# An antibody interface on a DUF4258 protein

The target was a DUF4258 domain-containing protein from Hyphomicrobiales, possibly a single domain of it. Its site comprised a short, highly charged helix, neighbouring strands and several loops. The binder was an antibody Fv. All structures and binding effects described here came from computation, not experiment.

Target sequence: MSNILRRVQTLVRSGDYIVSRHGFRELAADDIVAEEALGGIEAAFVVEEYLESRKEPSVLVLQYDRGGRPIHVMWGVPRNAGRPAILVTAYRPAPERWSNDFKRRLK

Starting Fv: VH: DVQLKQSGPGLVQPSQSLSITCTVSGFSLTDDDVHWVRQSPGKGLEWLGVIQSSGRTFYNAAFISRLTISKDNSKSQVFFKMNSLQANDTGIYYCGRETISTSSDYWGQGTSVTVSS VL: DIQMTQTTSSLSASLGDRVTISCRASQDYSGWLNWYQQKPDGTVKLLIYYVKYLYSGVPSRFSGSGSGTDYSLTISNLEQEDIATYFCQQLSLNSDTFGGGTKLEIK

In silico complex, binder last:
Amino acid sequence: MSNILRRVQTLVRSGDYIVSRHGFRELAADDIVAEEALGGIEAAFVVEEYLESRKEPSVLVLQYDRGGRPIHVMWGVPRNAGRPAILVTAYRPAPERWSNDFKRRLK
Amino acid sequence: DVQLKQSGPGLVQPSQSLSITCTVSGFSLTDDDVHWVRQSPGKGLEWLGVIQSSGRTFYNAAFISRLTISKDNSKSQVFFKMNSLQANDTGIYYCGRETISTSSDYWGQGTSVTVSS
Amino acid sequence: DIQMTQTTSSLSASLGDRVTISCRASQDYSGWLNWYQQKPDGTVKLLIYYVKYLYSGVPSRFSGSGSGTDYSLTISNLEQEDIATYFCQQLSLNSDTFGGGTKLEIK
Repeated sequence: MSNILRRVQTLVRSGDYIVSRHGFRELAADDIVAEEALGGIEAAFVVEEYLESRKEPSVLVLQYDRGGRPIHVMWGVPRNAGRPAILVTAYRPAPERWSNDFKRRLK
Repeated sequence: DVQLKQSGPGLVQPSQSLSITCTVSGFSLTDDDVHWVRQSPGKGLEWLGVIQSSGRTFYNAAFISRLTISKDNSKSQVFFKMNSLQANDTGIYYCGRETISTSSDYWGQGTSVTVSS
Repeated sequence: DIQMTQTTSSLSASLGDRVTISCRASQDYSGWLNWYQQKPDGTVKLLIYYVKYLYSGVPSRFSGSGSGTDYSLTISNLEQEDIATYFCQQLSLNSDTFGGGTKLEIK
């Protein structure tokens, strides 16, 4: 399965994570409860992986809030240190940009 | 090497506007956020606001009515404009980079601003 | 808003000493706290982010700790180049506040 998702899950489980300032502001702006983004990581589905970027390796996952509504969460892991896990951003995926199950980008 | 270089006036008359340009190098404004902080004798350090890589802005509530932050990605410039300055706005104004780890890891040299009473 | 108090505004110590600088929050918050060094020439550098993580290139004699309302920066084996003012900064959802600073001088 996804190596980066397993790493994020391990780090979050052990409390070795941060929410980026960028992610903090995005959570507030989209009215997403941070606890739901953190608590949903164990059942998260990998949507996309960004392993070859010049930026830190990251993974976009699909999670659901308490009301069963989909949220996308982006997690990063520093390439050199391997820690902490970083919540980069979170948002509610737009139906016109994503498949009906929110697992694949349209086009 | 990451650098943030600031320009703008040092002396401002009461009720006038302050404009500072922060020119960045060593990173792209489409990759990282830029925030603004001021340092004053009476209030110490205060966070003022941020423009994110996307262009989205967030402001300290105490300043939102008179502060505008904007940028030009192609020129690597961030623009700070604050209206209606008064004597208690005297201080040193800094721009700084915020990365995804939410650190203000690089700061500009500061712009000393005096509002004559 | 959460206020950060650095009760010690000035501190004198000898080369080689272990120095601890304290920062206290007015109430418990998310625990997100950074430490900065401001040199006499005005140059500001990040030392510690997210309470305990050492920023790249910062000497290992610097460390951060704390939780709840109480946070500290420790400098082991004080060196001449450590003459500076040290600030903490808390970050919460819609509030960033700094401590008043602690000026460190060599005896």

Numbering runs sequentially along each chain, not by an antibody scheme. At the start, heavy-chain Glu98 and light-chain Asp96 formed salt bridges with the target's helical Arg25 and Arg21, respectively. Heavy-chain CDR-H2 lay against the same helix, while light-chain CDR-L2 reached the target's Asp16, Ile18 and Pro84. Each mutant was built on and compared with the template, the best design up to that point, initially the starting Fv.

## The helix and its flanking strands

Light-chain p.Trp32Met + p.Leu91Met left predicted affinity about level, and the template stayed. In CDR-L1, Trp32 had packed against the target's Val19, Ser20 and Arg21, whereas Met32 only grazed Val19 and Arg21. Met91 in CDR-L3 kept leucine's contact with Arg21. A new salt bridge from heavy-chain Glu98 to that arginine may have offset the lost packing.

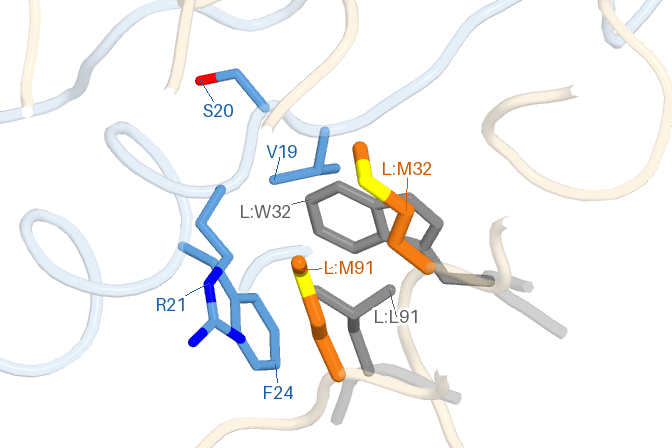
Light-chain p.Trp32Met + p.Leu91Met beside target Val19, Ser20, Arg21 and Phe24, with old side chains gray, new ones orange and target residues blue. Only one of the repeated predictions is pictured each time, with dashes for its possible hydrogen bonds; the text goes by what most predictions agree on, which may be fewer bonds.

Heavy-chain p.Glu98Tyr + light-chain p.Tyr53Leu ranked far worse and was discarded. Glu98 in CDR-H3 had packed on the target's Arg21 and paired with Arg25; Tyr53 in CDR-L2 had hydrogen-bonded to Asp16 and rested on Pro84. The mutant could not be placed reliably, and losing either the charge or the hydroxyl could have been responsible.

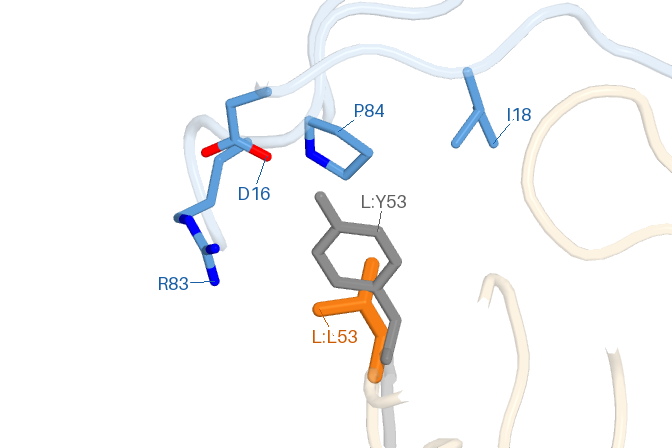
Light-chain p.Tyr53Leu, laid onto the template's pose, near target Asp16, Ile18, Arg83 and Pro84.

Heavy-chain p.Gln52Trp + light-chain p.Trp32Met ranked about the same, so neither was adopted. In CDR-H2, Trp52 preserved glutamine's packing on the target's His22 and Arg25 but lost its hydrogen bond to Glu26. Met32 made no lasting contact. In possible compensation, heavy-chain Glu98 gained a salt bridge to Arg21 and heavy-chain Ser101 met the target's Ile86.

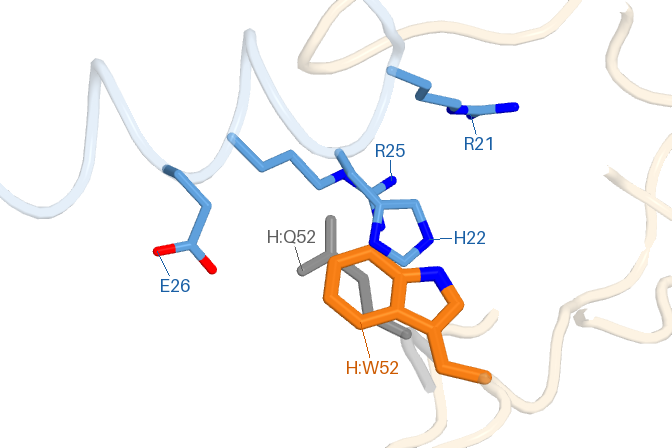
Heavy-chain p.Gln52Trp near target Arg21, His22, Arg25 and Glu26.

Predicted affinity was likewise steady with heavy-chain p.Gln52Trp + p.Ile100Pro, leaving the template in place. Trp52 packed on the target's His22, Arg25 and Glu26, and Pro100 in CDR-H3 retained isoleucine's contact with Val88. The salt bridges from heavy-chain Arg56 and Glu98 disappeared, perhaps balanced by added packing.

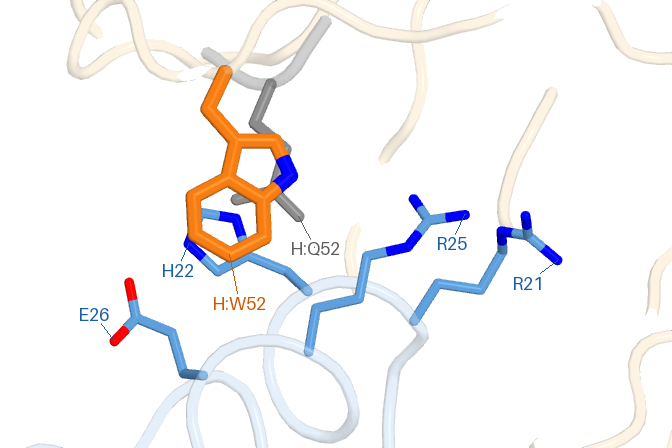
Heavy-chain p.Gln52Trp against target Arg21, His22, Arg25 and Glu26.

Heavy-chain p.Arg56Ser + light-chain p.Ser92Ile was expected to hurt binding and was dropped. Serine could not replace the salt bridge from Arg56 in CDR-H2 to the target's Glu26. Ser92 in CDR-L3 had made a backbone hydrogen bond to Arg21, which a branched side chain might have disturbed. With no dependable model of the complex, both explanations remained conjecture.

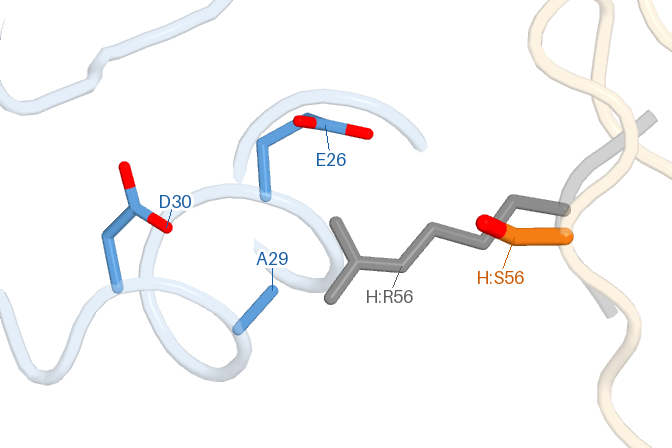
Heavy-chain p.Arg56Ser near target Glu26, Ala29 and Asp30.

Light-chain p.Leu91Ile + p.Leu93Phe also ranked worse and was set aside. Leu91 had lain against the target's Arg21, and Leu93 against Phe24 and Ala28. Both replacements were hydrophobic, so altered shape was a plausible cause, although the mutant's position was too uncertain to show it.

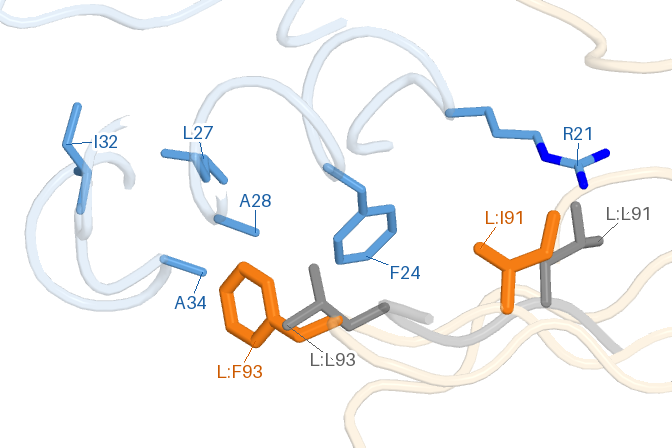
Light-chain p.Leu91Ile + p.Leu93Phe near target Arg21, Phe24, Leu27, Ala28, Ile32 and Ala34.

With heavy-chain p.Glu98Asp + light-chain p.Ser30Leu, predicted affinity was lower, and the template was retained. Aspartate kept the charge but was a methylene shorter, possibly too short to serve the target's Arg21 and Arg25. Ser30 in CDR-L1 had made no stable contact, but leucine there could not be cleared of blame, as no reliable binding mode emerged.

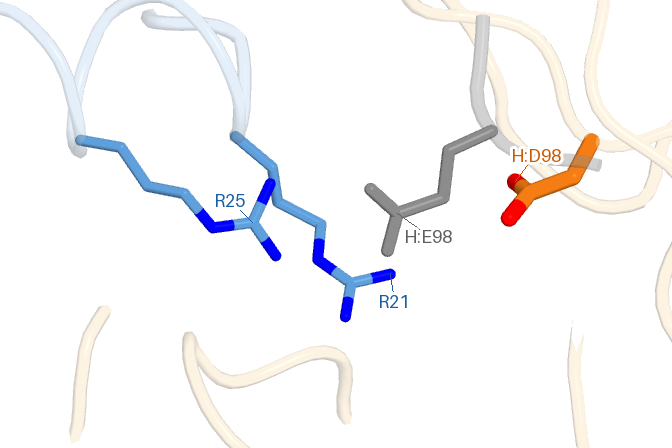
Heavy-chain p.Glu98Asp beside target Arg21 and Arg25.

Heavy-chain p.Val50Thr + light-chain p.Tyr50Thr ranked far worse and went no further. Val50 in CDR-H2 had packed on the target's Arg25, and Tyr50 in CDR-L2 on Ile18. Threonine made the first position more polar and stripped the ring from the second. Either might have weakened packing; the resulting complex was too uncertain to tell.

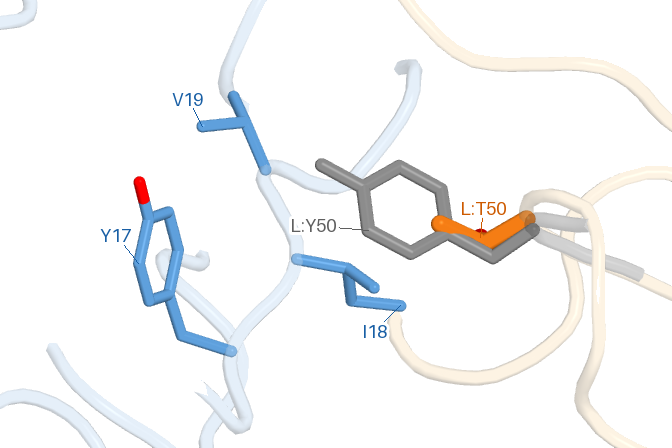
Light-chain p.Tyr50Thr near target Tyr17, Ile18 and Val19.

## CDR-H3 and the edges of the site

Heavy-chain p.Ile100Arg + light-chain p.Leu91Phe ranked better and became the template. Where Ile100 had touched the target's Val88, Arg100 packed on His22 and made a backbone hydrogen bond to Ser20. Phe91 stayed against Arg21, which gained a salt bridge from heavy-chain Glu98, and light-chain Tyr49 met Ile18. Better seating of CDR-H3 was a reasonable explanation, though neither mutation was tested alone.

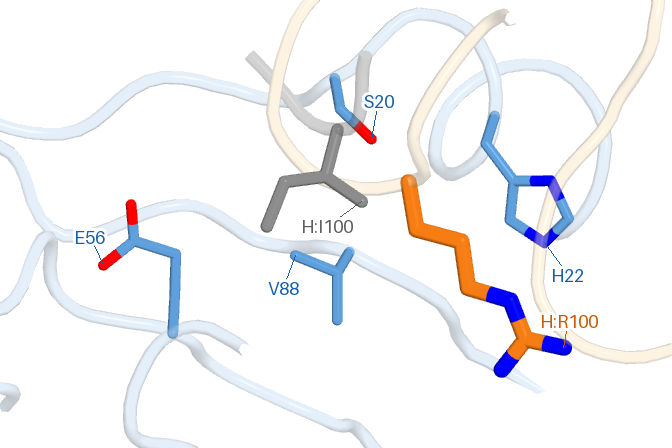
Heavy-chain p.Ile100Arg among target Ser20, His22, Glu56 and Val88.

Heavy-chain p.Phe58Tyr + light-chain p.Lys52Trp made little predicted difference and was not kept. Tyr58 in CDR-H2 packed on the target's Arg25 as phenylalanine had. Trp52 in CDR-L2 removed a positive charge near the target's Arg83 but formed no persistent contact.

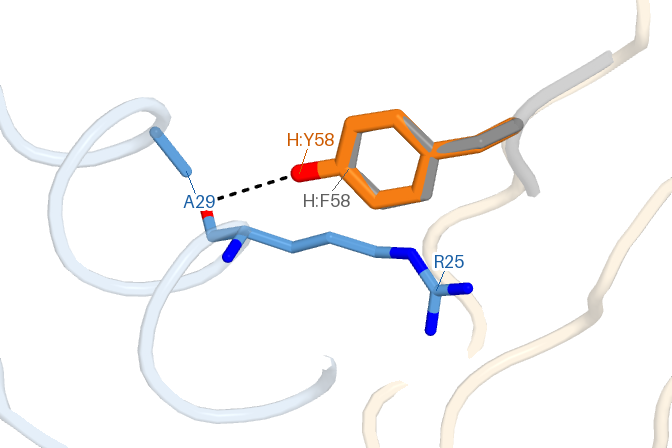
Heavy-chain p.Phe58Tyr beside target Arg25 and Ala29.

The ranking again hardly moved with light-chain p.Lys52Asn + p.Leu93Ser, so the template stood. Asn52 also removed the like charge near the target's Arg83, while Ser93 gave up what had become faint contacts with Phe24 and Ala28. Neither new residue held on to the target, suggesting that these side chains mattered little in this template.

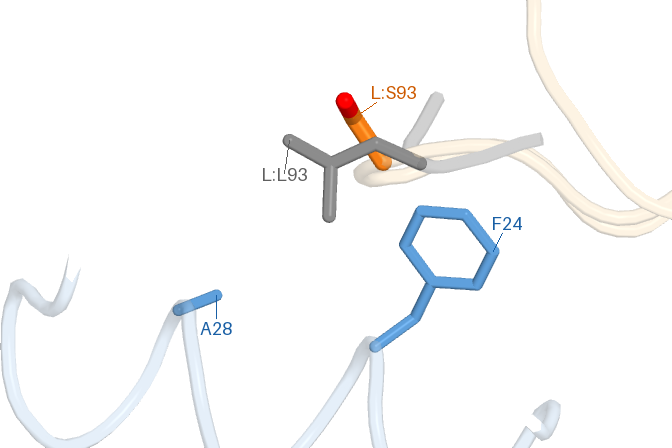
Light-chain p.Leu93Ser near target Phe24 and Ala28.

## CDR-H2 and the light chain across the helix

Heavy-chain p.Gln52Leu + light-chain p.Phe91Met was expected to help binding, and both mutations were carried forward. Leu52 kept the packing on the target's Arg25 but surrendered glutamine's hydrogen bonds to His22 and Glu26; Met91 still packed on Arg21. Heavy-chain Asp33 switched from His22 to a salt bridge with Arg25, and light-chain Ser92 and Leu93 gained backbone hydrogen bonds to Arg21 and Arg25, respectively. This firmer hold on the arginines apparently outweighed the losses, which included heavy-chain Arg56's bridge to Glu26.

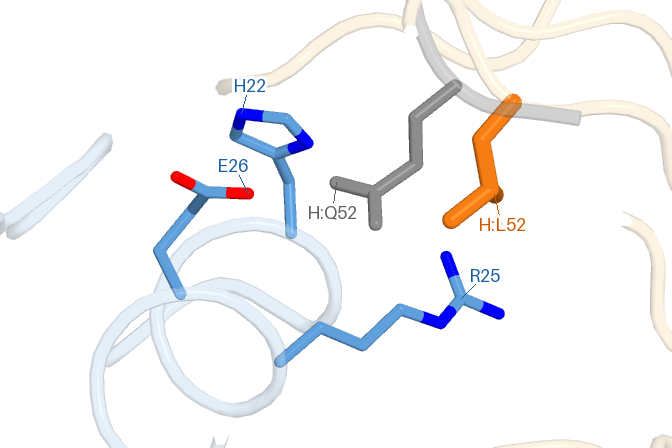
Heavy-chain p.Gln52Leu against target His22, Arg25 and Glu26.

Predicted affinity was higher with heavy-chain p.Ser53Tyr + light-chain p.Trp32Met, which became the next template. Ser53 in CDR-H2 had scarcely reached the target's His22; tyrosine packed against it and hydrogen-bonded to Glu26. Met32 lost tryptophan's hydrogen bond to the Val19 backbone but packed on Arg21 as well as Phe24. Since Met32 had appeared in two neutral mutants, Tyr53 seemed the likelier contributor, although the background had changed.

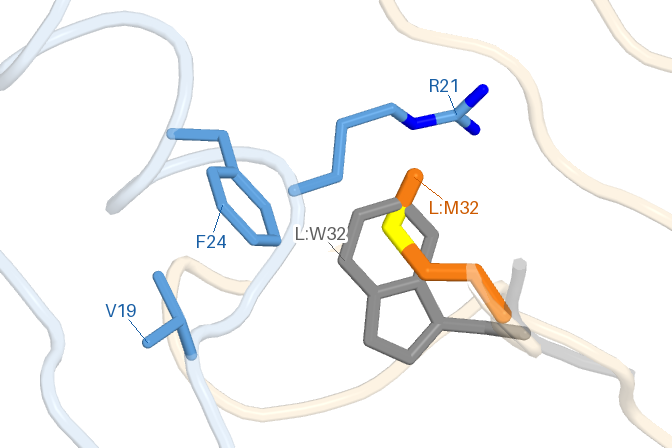
Light-chain p.Trp32Met beside target Val19, Arg21 and Phe24.

Heavy-chain p.Glu98Tyr + light-chain p.Ser92Tyr ranked far worse and was rejected. Both original residues had held the target's Arg21, Glu98 by a salt bridge and Ser92 by a backbone hydrogen bond. The mutant had no trustworthy placement, but lost charge and crowding by the rings were plausible causes.

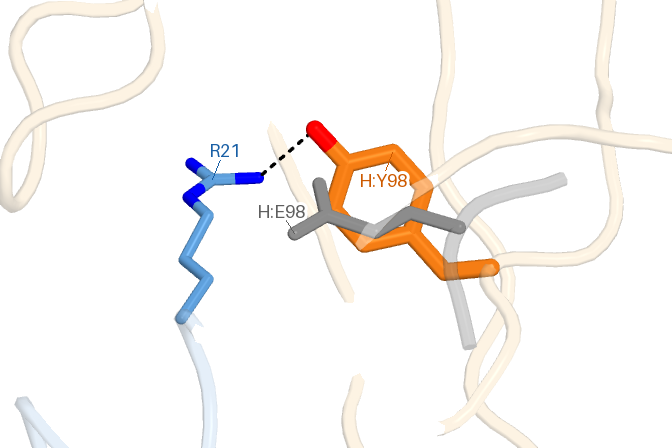
Heavy-chain p.Glu98Tyr near target Arg21.

## The heavy chain and the Arg54–Glu56 loop

Heavy-chain p.Phe58Leu + p.Ser104Thr ranked better and took over as the template. Phe58 had by then lost steady contact, and leucine merely brushed the target's Arg25. Neither serine nor threonine at CDR-H3 position 104 engaged the target, so direct contacts did not explain the result. Elsewhere, heavy-chain Gly26 gained a backbone hydrogen bond to the target's Arg54, and heavy-chain Arg100 packed on Lys55 and formed a salt bridge with Glu56. Some light-chain contacts with Ile18 and Arg25 faded, suggesting a shift toward the loop.

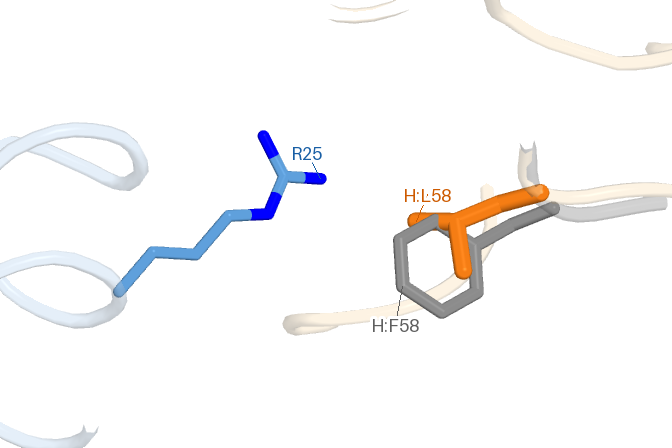
Heavy-chain p.Phe58Leu near target Arg25.

Heavy-chain p.Arg100Ile + light-chain p.Tyr50Phe was expected to hurt binding greatly, and the template was kept. Ile100 preserved contacts with the target's Ser20 and His22 but lost the Glu56 salt bridge, a hydrogen bond to Ser58, and packing on Lys55 and Val88. Heavy-chain Ser101 also let go of Glu56. Phe50 still packed on Ile18 and Ser20, and added Val19, but lacked tyrosine's hydrogen bond to the Arg21 backbone. The polar losses probably outweighed relief from having arginine near Lys55, though the two mutations' shares were unknown.

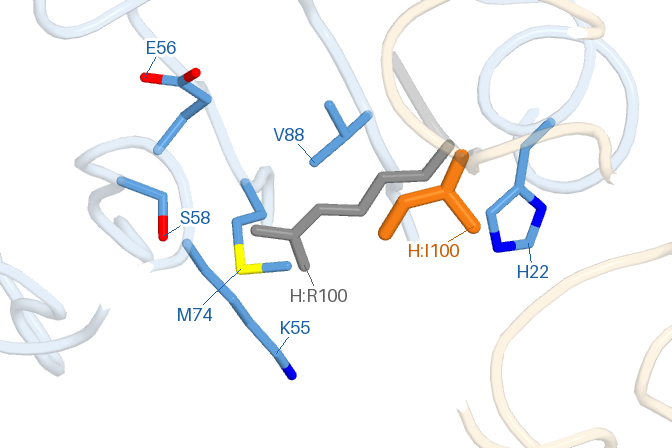
Heavy-chain p.Arg100Ile among target His22, Lys55, Glu56, Ser58, Met74 and Val88.

## The interface as a whole

The best design carried heavy-chain p.Gln52Leu + p.Ser53Tyr + p.Phe58Leu + p.Ile100Arg + p.Ser104Thr and light-chain p.Trp32Met + p.Leu91Met. It ranked far better than the starting Fv, with a confidently predicted interface.

Final Fv: VH: DVQLKQSGPGLVQPSQSLSITCTVSGFSLTDDDVHWVRQSPGKGLEWLGVILYSGRTLYNAAFISRLTISKDNSKSQVFFKMNSLQANDTGIYYCGRETRSTSTDYWGQGTSVTVSS VL: DIQMTQTTSSLSASLGDRVTISCRASQDYSGMLNWYQQKPDGTVKLLIYYVKYLYSGVPSRFSGSGSGTDYSLTISNLEQEDIATYFCQQMSLNSDTFGGGTKLEIK

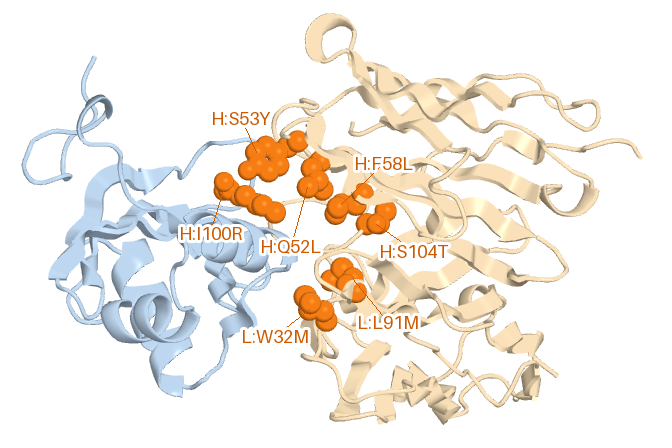
The final complex, with the target pale blue, the binder pale orange and side chains differing from the start as orange spheres.

The predictions favored surrounding the target's two helical arginines with acids and nonpolar packing. Arg21 took salt bridges from heavy-chain Glu98 and light-chain Asp96, packing from light-chain Met32 and Met91, and backbone hydrogen bonds from CDR-L3. Arg25 took heavy-chain Asp33 and Leu52. Beside them, heavy-chain Tyr53 offered a ring to His22 and a hydroxyl to Glu26.

Toward the target's loop, the preferred arrangement had a long, basic side chain at heavy-chain 100 reaching Glu56 and Ser58, with heavy-chain Asp31 paired to Lys55. On the other flank, light-chain Tyr50 and Tyr53 combined packing on Ile18 with hydrogen bonds to the Arg21 backbone and Asp16, respectively.

The changes to avoid, with the caveat that all were tested in pairs, were replacing heavy-chain Glu98, removing either of those light-chain tyrosines, enlarging light-chain Ser92 and reverting heavy-chain Arg100. Removing the like charge at light-chain 52 brought no predicted benefit in either pairing.